The starting design was a 119-residue nanobody modelled against a glyoxalase-like domain-containing protein from Lachnospiraceae. All structures and binding outcomes here were predicted from computer-generated interfaces, not measured.

Target sequence: MYEYEEECLEVFLKKQAQILGRVEFTTKEEADAFLSDCMACVCENLEEVREYLEEAGMDAYGMSDTELLSQSELFALSGGRFLVVEG

Starting binder: QVQLQESGGGLVQAGGSLRLSCAASGITFRGNTIAWYRQTPGKQRERIAIIFRVGIINYVDSVKGRFTISRDDAKNTMYLQMNSLIPEDTAVYYCNLKDIADGTRLYFWGRGTQVTVSS

The predicted pose of the binder on its target:
Amino acid sequence: MYEYEEECLEVFLKKQAQILGRVEFTTKEEADAFLSDCMACVCENLEEVREYLEEAGMDAYGMSDTELLSQSELFALSGGRFLVVEG
Amino acid sequence: QVQLQESGGGLVQAGGSLRLSCAASGITFRGNTIAWYRQTPGKQRERIAIIFRVGIINYVDSVKGRFTISRDDAKNTMYLQMNSLIPEDTAVYYCNLKDIADGTRLYFWGRGTQVTVSS
């Protein structure tokens, strides 16, 4: 039904203020539409996150793992995965 | 050919104001997510202000209440009004456009404009 898996929607709904500055969305349908509009990406590990951000013009290869994990665009998922939302 | 060009940077005393502009050619700000980033030497670029294409506006805490992002779609220009500047605002400021077209995500960056805030 949704384009994004349930975990992505649940994590984003809980932590959306991290990137939006406030709670804007309250339903999975709204979250799915927003993530689809942003083309949010599920990365399998931190190296994929680094590659993704580097392509977006961030100097991700120059960041330590700690700096990378602190980016507001990253939302931790189970299995060491990340949802990356860049707007 | 897409080009983004920042202007309005310079040297300003603490407490002062500057207004940065970013003019776009080859692409429009209307319908796209637009943002201002800044970077100091040795650090990653930091997104300080954004207008999401759905209309939501957000700022990082260090600039909330002092900086205002806006756009004029008729002039295809976006702005960053910077008030109450402090030396910690010294950085190169970049405009950024995030374009989403038919399953493709494209990012465009300006060349940057230096802002220097003296105490």

Residues are numbered sequentially along each chain, not by an antibody scheme. In the binder's CDR2, F52, V54 and I56 lay over a largely nonpolar patch formed by target L20, F25 and F34. Beside them, binder R53 made a salt bridge with target D37, while binder I57 and N58 hydrogen-bonded to target R22 and I19, respectively. In CDR3, K98, I100, R105 and Y107 spread across target C38, M39, Y52, A56 and E86. Framework residues Q44, R47 and W109 also reached the target.

Introducing D99H and T104E gave an improvement in predicted binding. Binder position 99 had no steady target contact in either form, and its CDR3 neighbour at 104 only grazed target M39. Framework Y37 newly settled against target M58, so the benefit may have been indirect, and neither mutation could be credited alone. Both were carried forward.

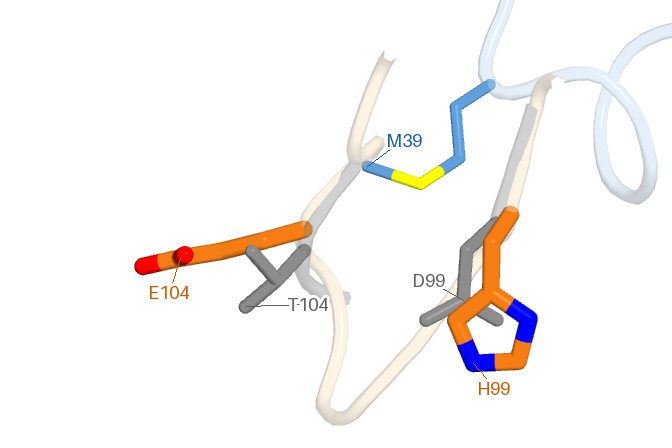
T104E and D99H near target M39, with old side chains in gray, new ones in orange and target residues in blue. In every panel, a dashed line is a polar contact in that particular model; the description keeps to bonds found in a majority of the models.

The predicted verdict on I56N with N58S was much weaker binding than the best design so far. In CDR2, I56 had covered target L20, E24 and F25, and binder N58 had hydrogen-bonded to the backbone of target I19. The variant could not be placed reliably, leaving its contacts unknown, but a polar amide plausibly suited the leucine and phenylalanine surface poorly.

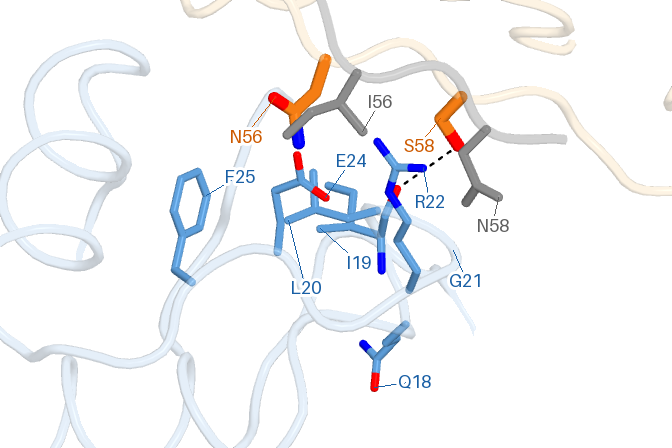
I56N and N58S with target I19, L20, E24 and F25.

Comparing N58H plus I100V with the best design so far, the predicted advantage went to the existing design. The histidine hydrogen-bonded to the backbone of target L20 instead of I19, and touched G21. The smaller valine in CDR3 still met target C38 and M39, while binder Y37 lost target M58. Either the shifted bond or the trimmed side chain could have been responsible.

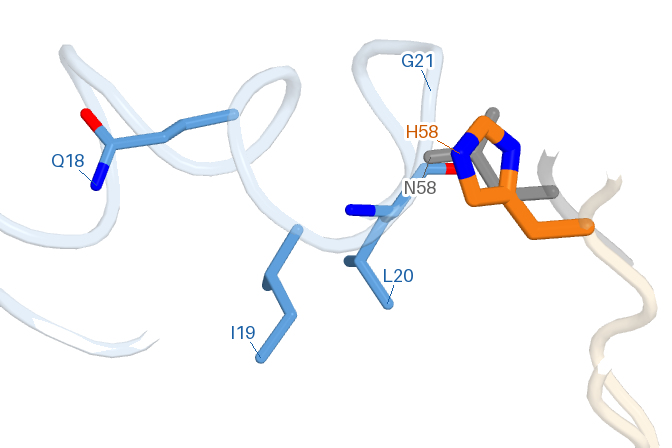
N58H with target Q18, I19, L20 and G21.

The design carrying V54F and Y107D was set against the best so far, and its computed binding was far inferior. No dependable pose emerged. Binder V54 had rested on target F34, where a phenyl ring may have been too bulky. Binder Y107 had leaned on target A56 and hydrogen-bonded to target E86, so aspartate removed a ring and risked placing two negative charges together.

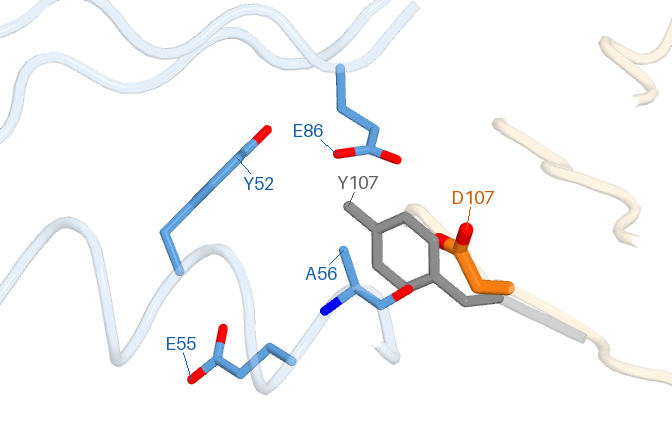
Y107D with target Y52, E55, A56 and E86.

When N58Y and G103T were introduced, binding was predicted to weaken. The tyrosine lay against target I19, L20 and G21 but gave up asparagine's backbone hydrogen bond. Position 103 in CDR3 only brushed target M39, as before. Elsewhere, binder T33 and Y37 lost their contacts with target G87 and M58, and binder Y107 lost its bond to target E86.

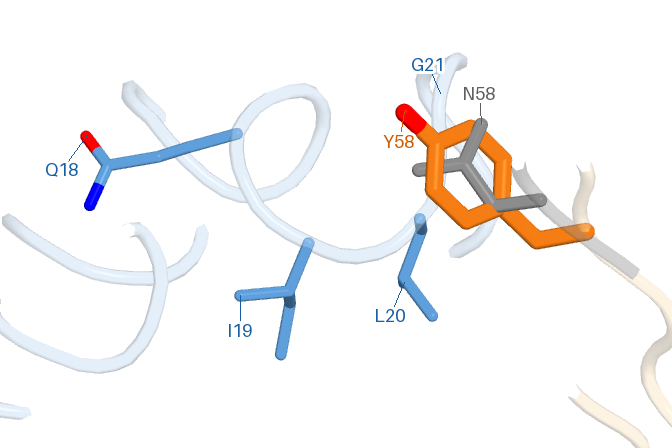
N58Y beside target Q18 through G21.

For F52S with V54R, the consequence was a large fall in predicted binding. The ring of binder F52 had spanned target I19, L20, F34 and G87, with binder V54 also on target F34. The variant had no trustworthy pose. A small hydroxyl group and a long charged side chain were probably poor replacements for this nonpolar cover.

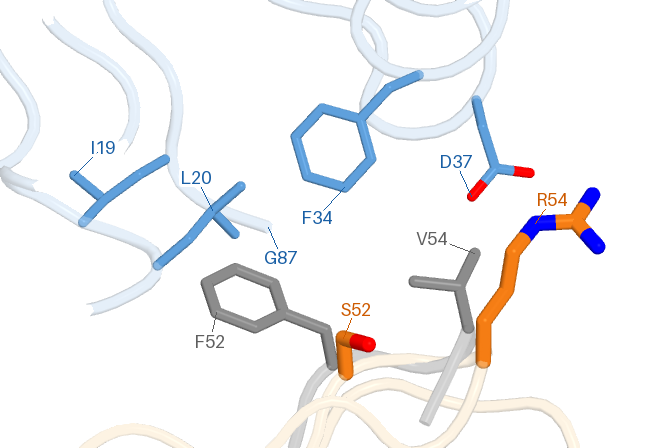
F52S and V54R, laid onto the earlier design's pose, with target I19, L20, F34, D37 and G87.

Introducing I56M and N58S brought a decline in predicted binding. Methionine kept target E24 and F25 but traded L20 for F34, which binder V54 no longer touched. Serine bonded to the backbone of target L20 instead of I19. This design differed from the one with I56N and N58S only at binder position 56, so its milder loss suggested that a nonpolar chain suited that site better than an amide.

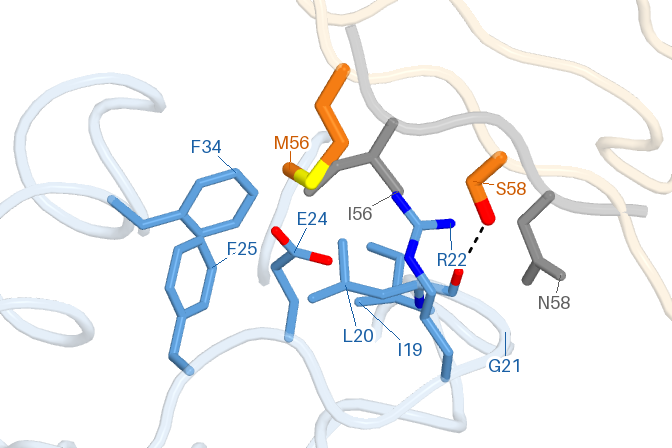
I56M and N58S with target I19, L20, E24, F25 and F34.

The computed verdict on F52Q with I56K was that binding worsened greatly. These two CDR2 positions had shared target L20 and between them covered target F25 and F34. With no reliable placement, the new contacts could not be read. Lysine might in principle have paired with target E24, but the loss of two hydrophobic side chains probably outweighed any such attraction.

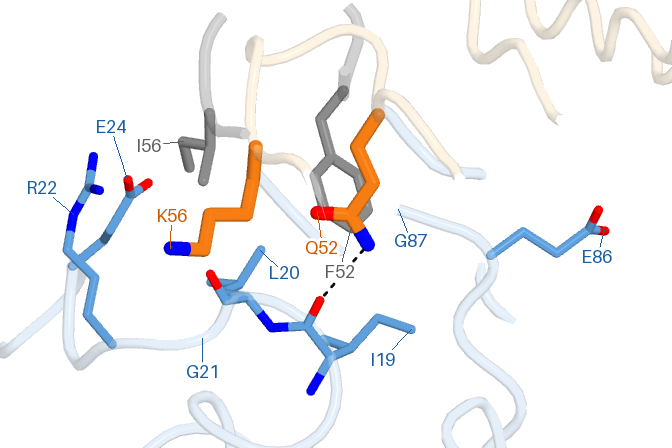
F52Q and I56K with target I19, L20, E24 and G87.

Between F52L plus I57L and the best design so far, the predicted advantage lay heavily with the latter. Binder L52 still reached target F34 and G87 but no longer I19 or L20, and binder V54 and I56 lost target F34 and F25, respectively. Binder position 57 only skimmed target L20 in either form. Hydrophobicity alone seemed insufficient without the ring's breadth, although the two mutations were not separated.

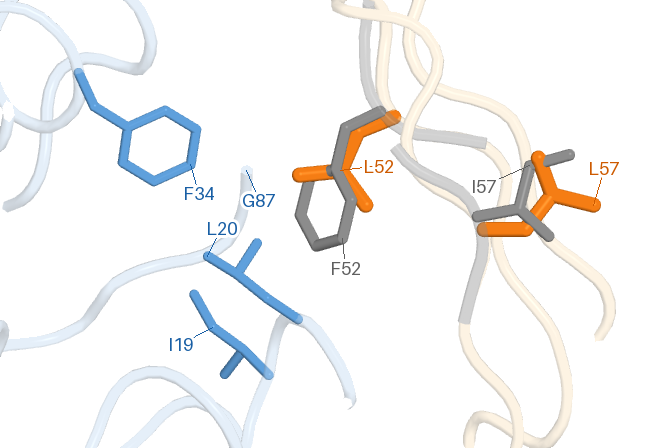
F52L and I57L with target I19, L20, F34 and G87.

Set against the best design so far, the variant with R30S and L106S was superior in predicted binding. Neither position 30 in CDR1 nor 106 in CDR3 touched the target steadily, before or after, so the contacts did not explain the gain. An effect on loop shape was one possibility. Both serines were kept, joining D99H and T104E.

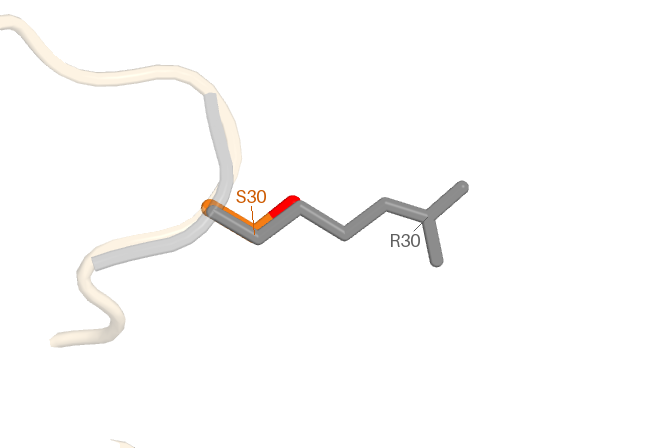
R30S, with no target residue close enough to be drawn.

With I56V and Y107W introduced, modelled binding weakened. Valine, one carbon smaller than isoleucine, held target L20 and E24 but fell short of F25. Tryptophan still lay against target A56 and E86, without the hydrogen bond that tyrosine had made to E86. Binder Y37 also lost target M58. Each conservative mutation thus removed a specific interaction.

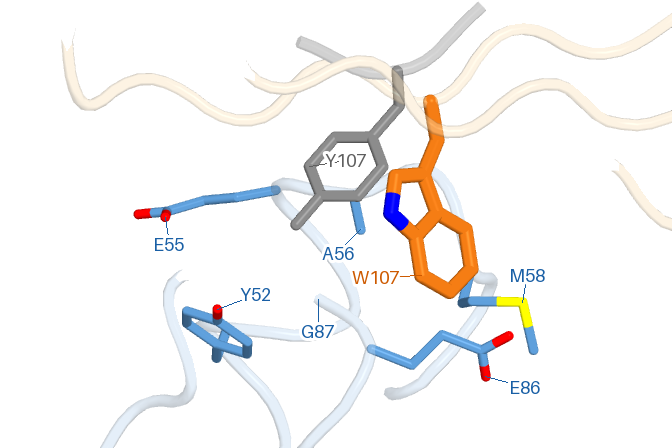
Y107W with target Y52, A56, M58 and E86.

The consequence of N58W with K98H was much poorer predicted binding. Tryptophan covered target I19 and L20 but, like tyrosine earlier, lacked the backbone hydrogen bond. Histidine in CDR3 stayed against target E86 and added a bond to the backbone of target G87. That gain may not have repaid the missing CDR2 bond or the loss of lysine's positive charge beside a glutamate.

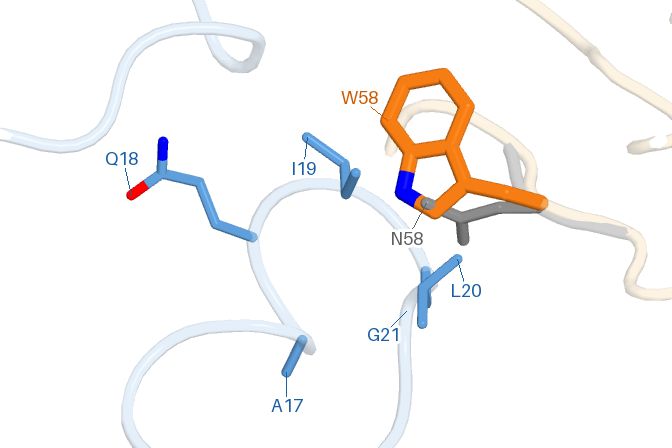
N58W beside target A17 through G21.

Introducing K98N and R105Y produced a steep decline in expected binding. Binder K98 had lain against target E86, while binder R105 had both touched and hydrogen-bonded to target M39 and Y52. The variant found no convincing pose. Removing two long, positive CDR3 side chains plausibly hurt against so acidic a target.

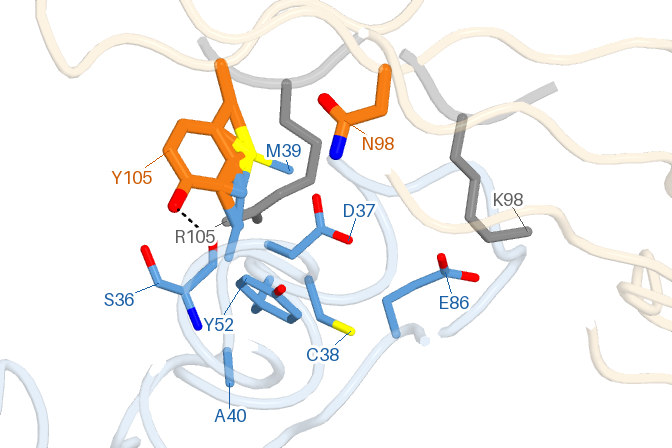
R105Y and K98N with target D37, M39, Y52 and E86.

For I56A with I57F, the predicted verdict was far worse binding. Alanine retained only target E24, giving up L20 and F25. The neighbouring phenylalanine merely skirted target L20, G21 and R22, and the backbone hydrogen bond to R22 disappeared. New contacts from binder N58 to target G21 and from binder Y107 to target E55 did not compensate.

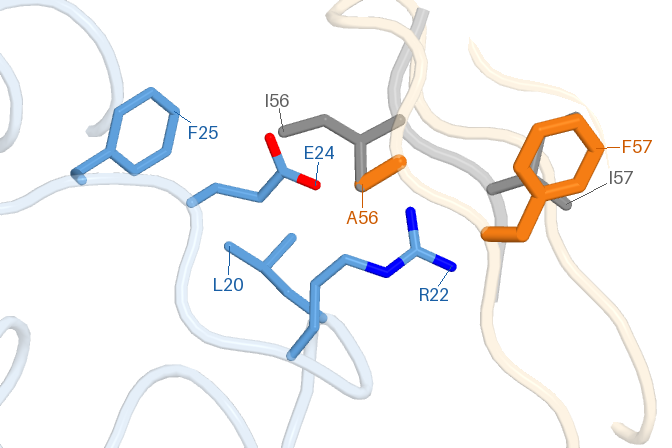
I56A and I57F with target L20, R22, E24 and F25.

Weighing I56R plus R105F against the best design so far, the prediction strongly favored the existing design. The variant's position on the target was uncertain. One mutation put a charge where isoleucine had covered target L20 and F25, and the other removed the arginine that bonded to target Y52 and the M39 backbone. Either mismatch could have mattered.

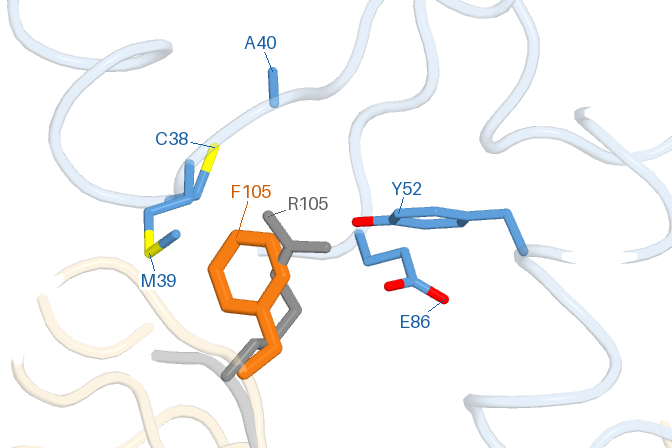
R105F, laid onto the earlier design's pose, with target C38, M39, Y52 and E86.

The variant with I50H and I57Q was compared with the best design so far, and its predicted binding was much inferior. Binder position 50 went from grazing target E86 to grazing I19, and binder Q57 lacked the backbone bond to target R22. Binder K98 gained a salt bridge with target E86, but binder R53 lost its bond to the target D37 backbone. Such scattered changes suggested that mutations in CDR2 could reseat the wider interface.

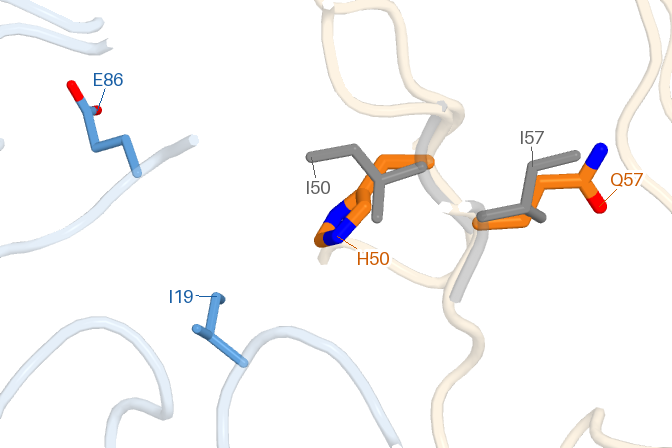
I57Q and I50H with target I19 and E86.

When S30R and I100A were introduced, computed binding weakened. The restored CDR1 arginine again made no steady contact, while alanine in CDR3 kept target M39 but lost C38. In CDR2, I56 lost target F25 and I57 lost its bond to target R22. Thinner packing was a plausible cause, but undoing part of an earlier favorable pair may also have contributed.

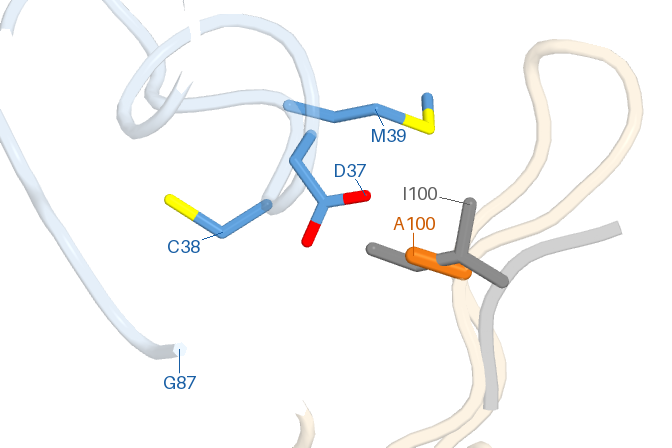
I100A with target D37, C38, M39 and G87.

For F52W with I56T, the predicted consequence was weaker binding. Tryptophan kept all of phenylalanine's partners, added target C38, V85 and E86, and hydrogen-bonded to the target I19 backbone. Threonine held only target L20, releasing E24 and F25, and binder I57 lost its bond to target R22. Those losses may have outweighed the larger ring's gains, and tryptophan's own effect remained unresolved.

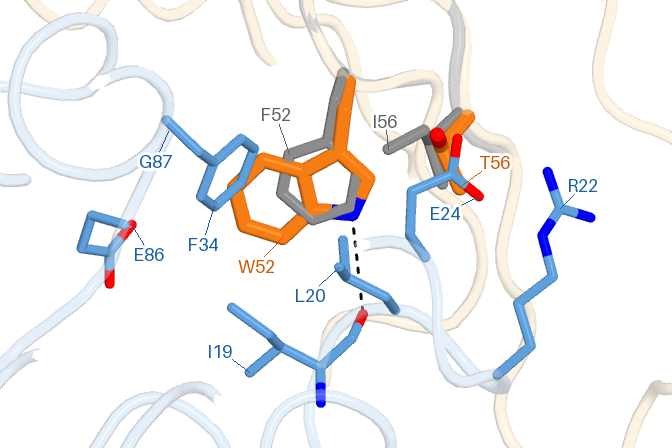
F52W and I56T with target I19, L20, R22, E24, F34 and E86.

The best design overall carried R30S, D99H, T104E and L106S, and its predicted binding was far better than that of the start.

Final binder: QVQLQESGGGLVQAGGSLRLSCAASGITFSGNTIAWYRQTPGKQRERIAIIFRVGIINYVDSVKGRFTISRDDAKNTMYLQMNSLIPEDTAVYYCNLKHIADGERSYFWGRGTQVTVSS

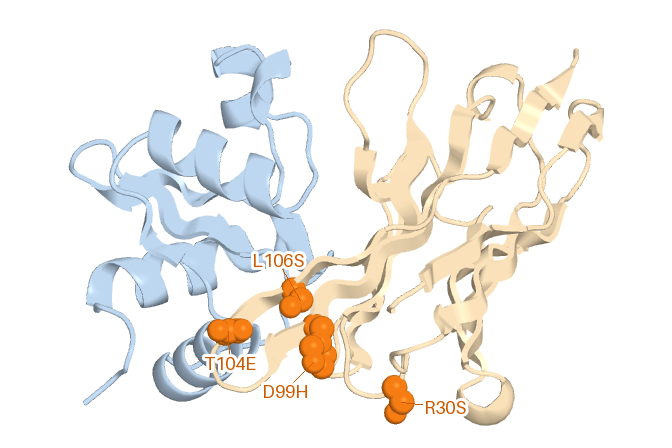
The final complex, with the target in pale blue, the binder in pale orange and the side chains that differ from the start as orange spheres.

The predictions favored a binder that covered target I19, L20, F25 and F34 with well-fitted nonpolar CDR2 side chains: an aromatic ring at 52, a compact valine at 54 and isoleucine at 56. Around these, the best design kept binder N58 bonded to the target I19 backbone, binder I57 making a backbone bond to target R22, and binder R53 paired with target D37. In CDR3, the favored residues were lysine at 98 beside target E86, isoleucine at 100 on target C38 and M39, arginine at 105 bonding to target M39 and Y52, and tyrosine at 107 bridging target A56 and E86. Framework Y37 and W109 added aromatic cover over target M58.

The predictions disfavored designs that shrank the CDR2 hydrophobic residues or made them polar, replaced binder N58, removed the positive charges at binder 98 and 105, or put an acid at 107. Because mutations came in pairs, these preferences for single positions remained inferences. The predicted gains came from polar substitutions at loop positions with little or no target contact, with the main contact residues left in place.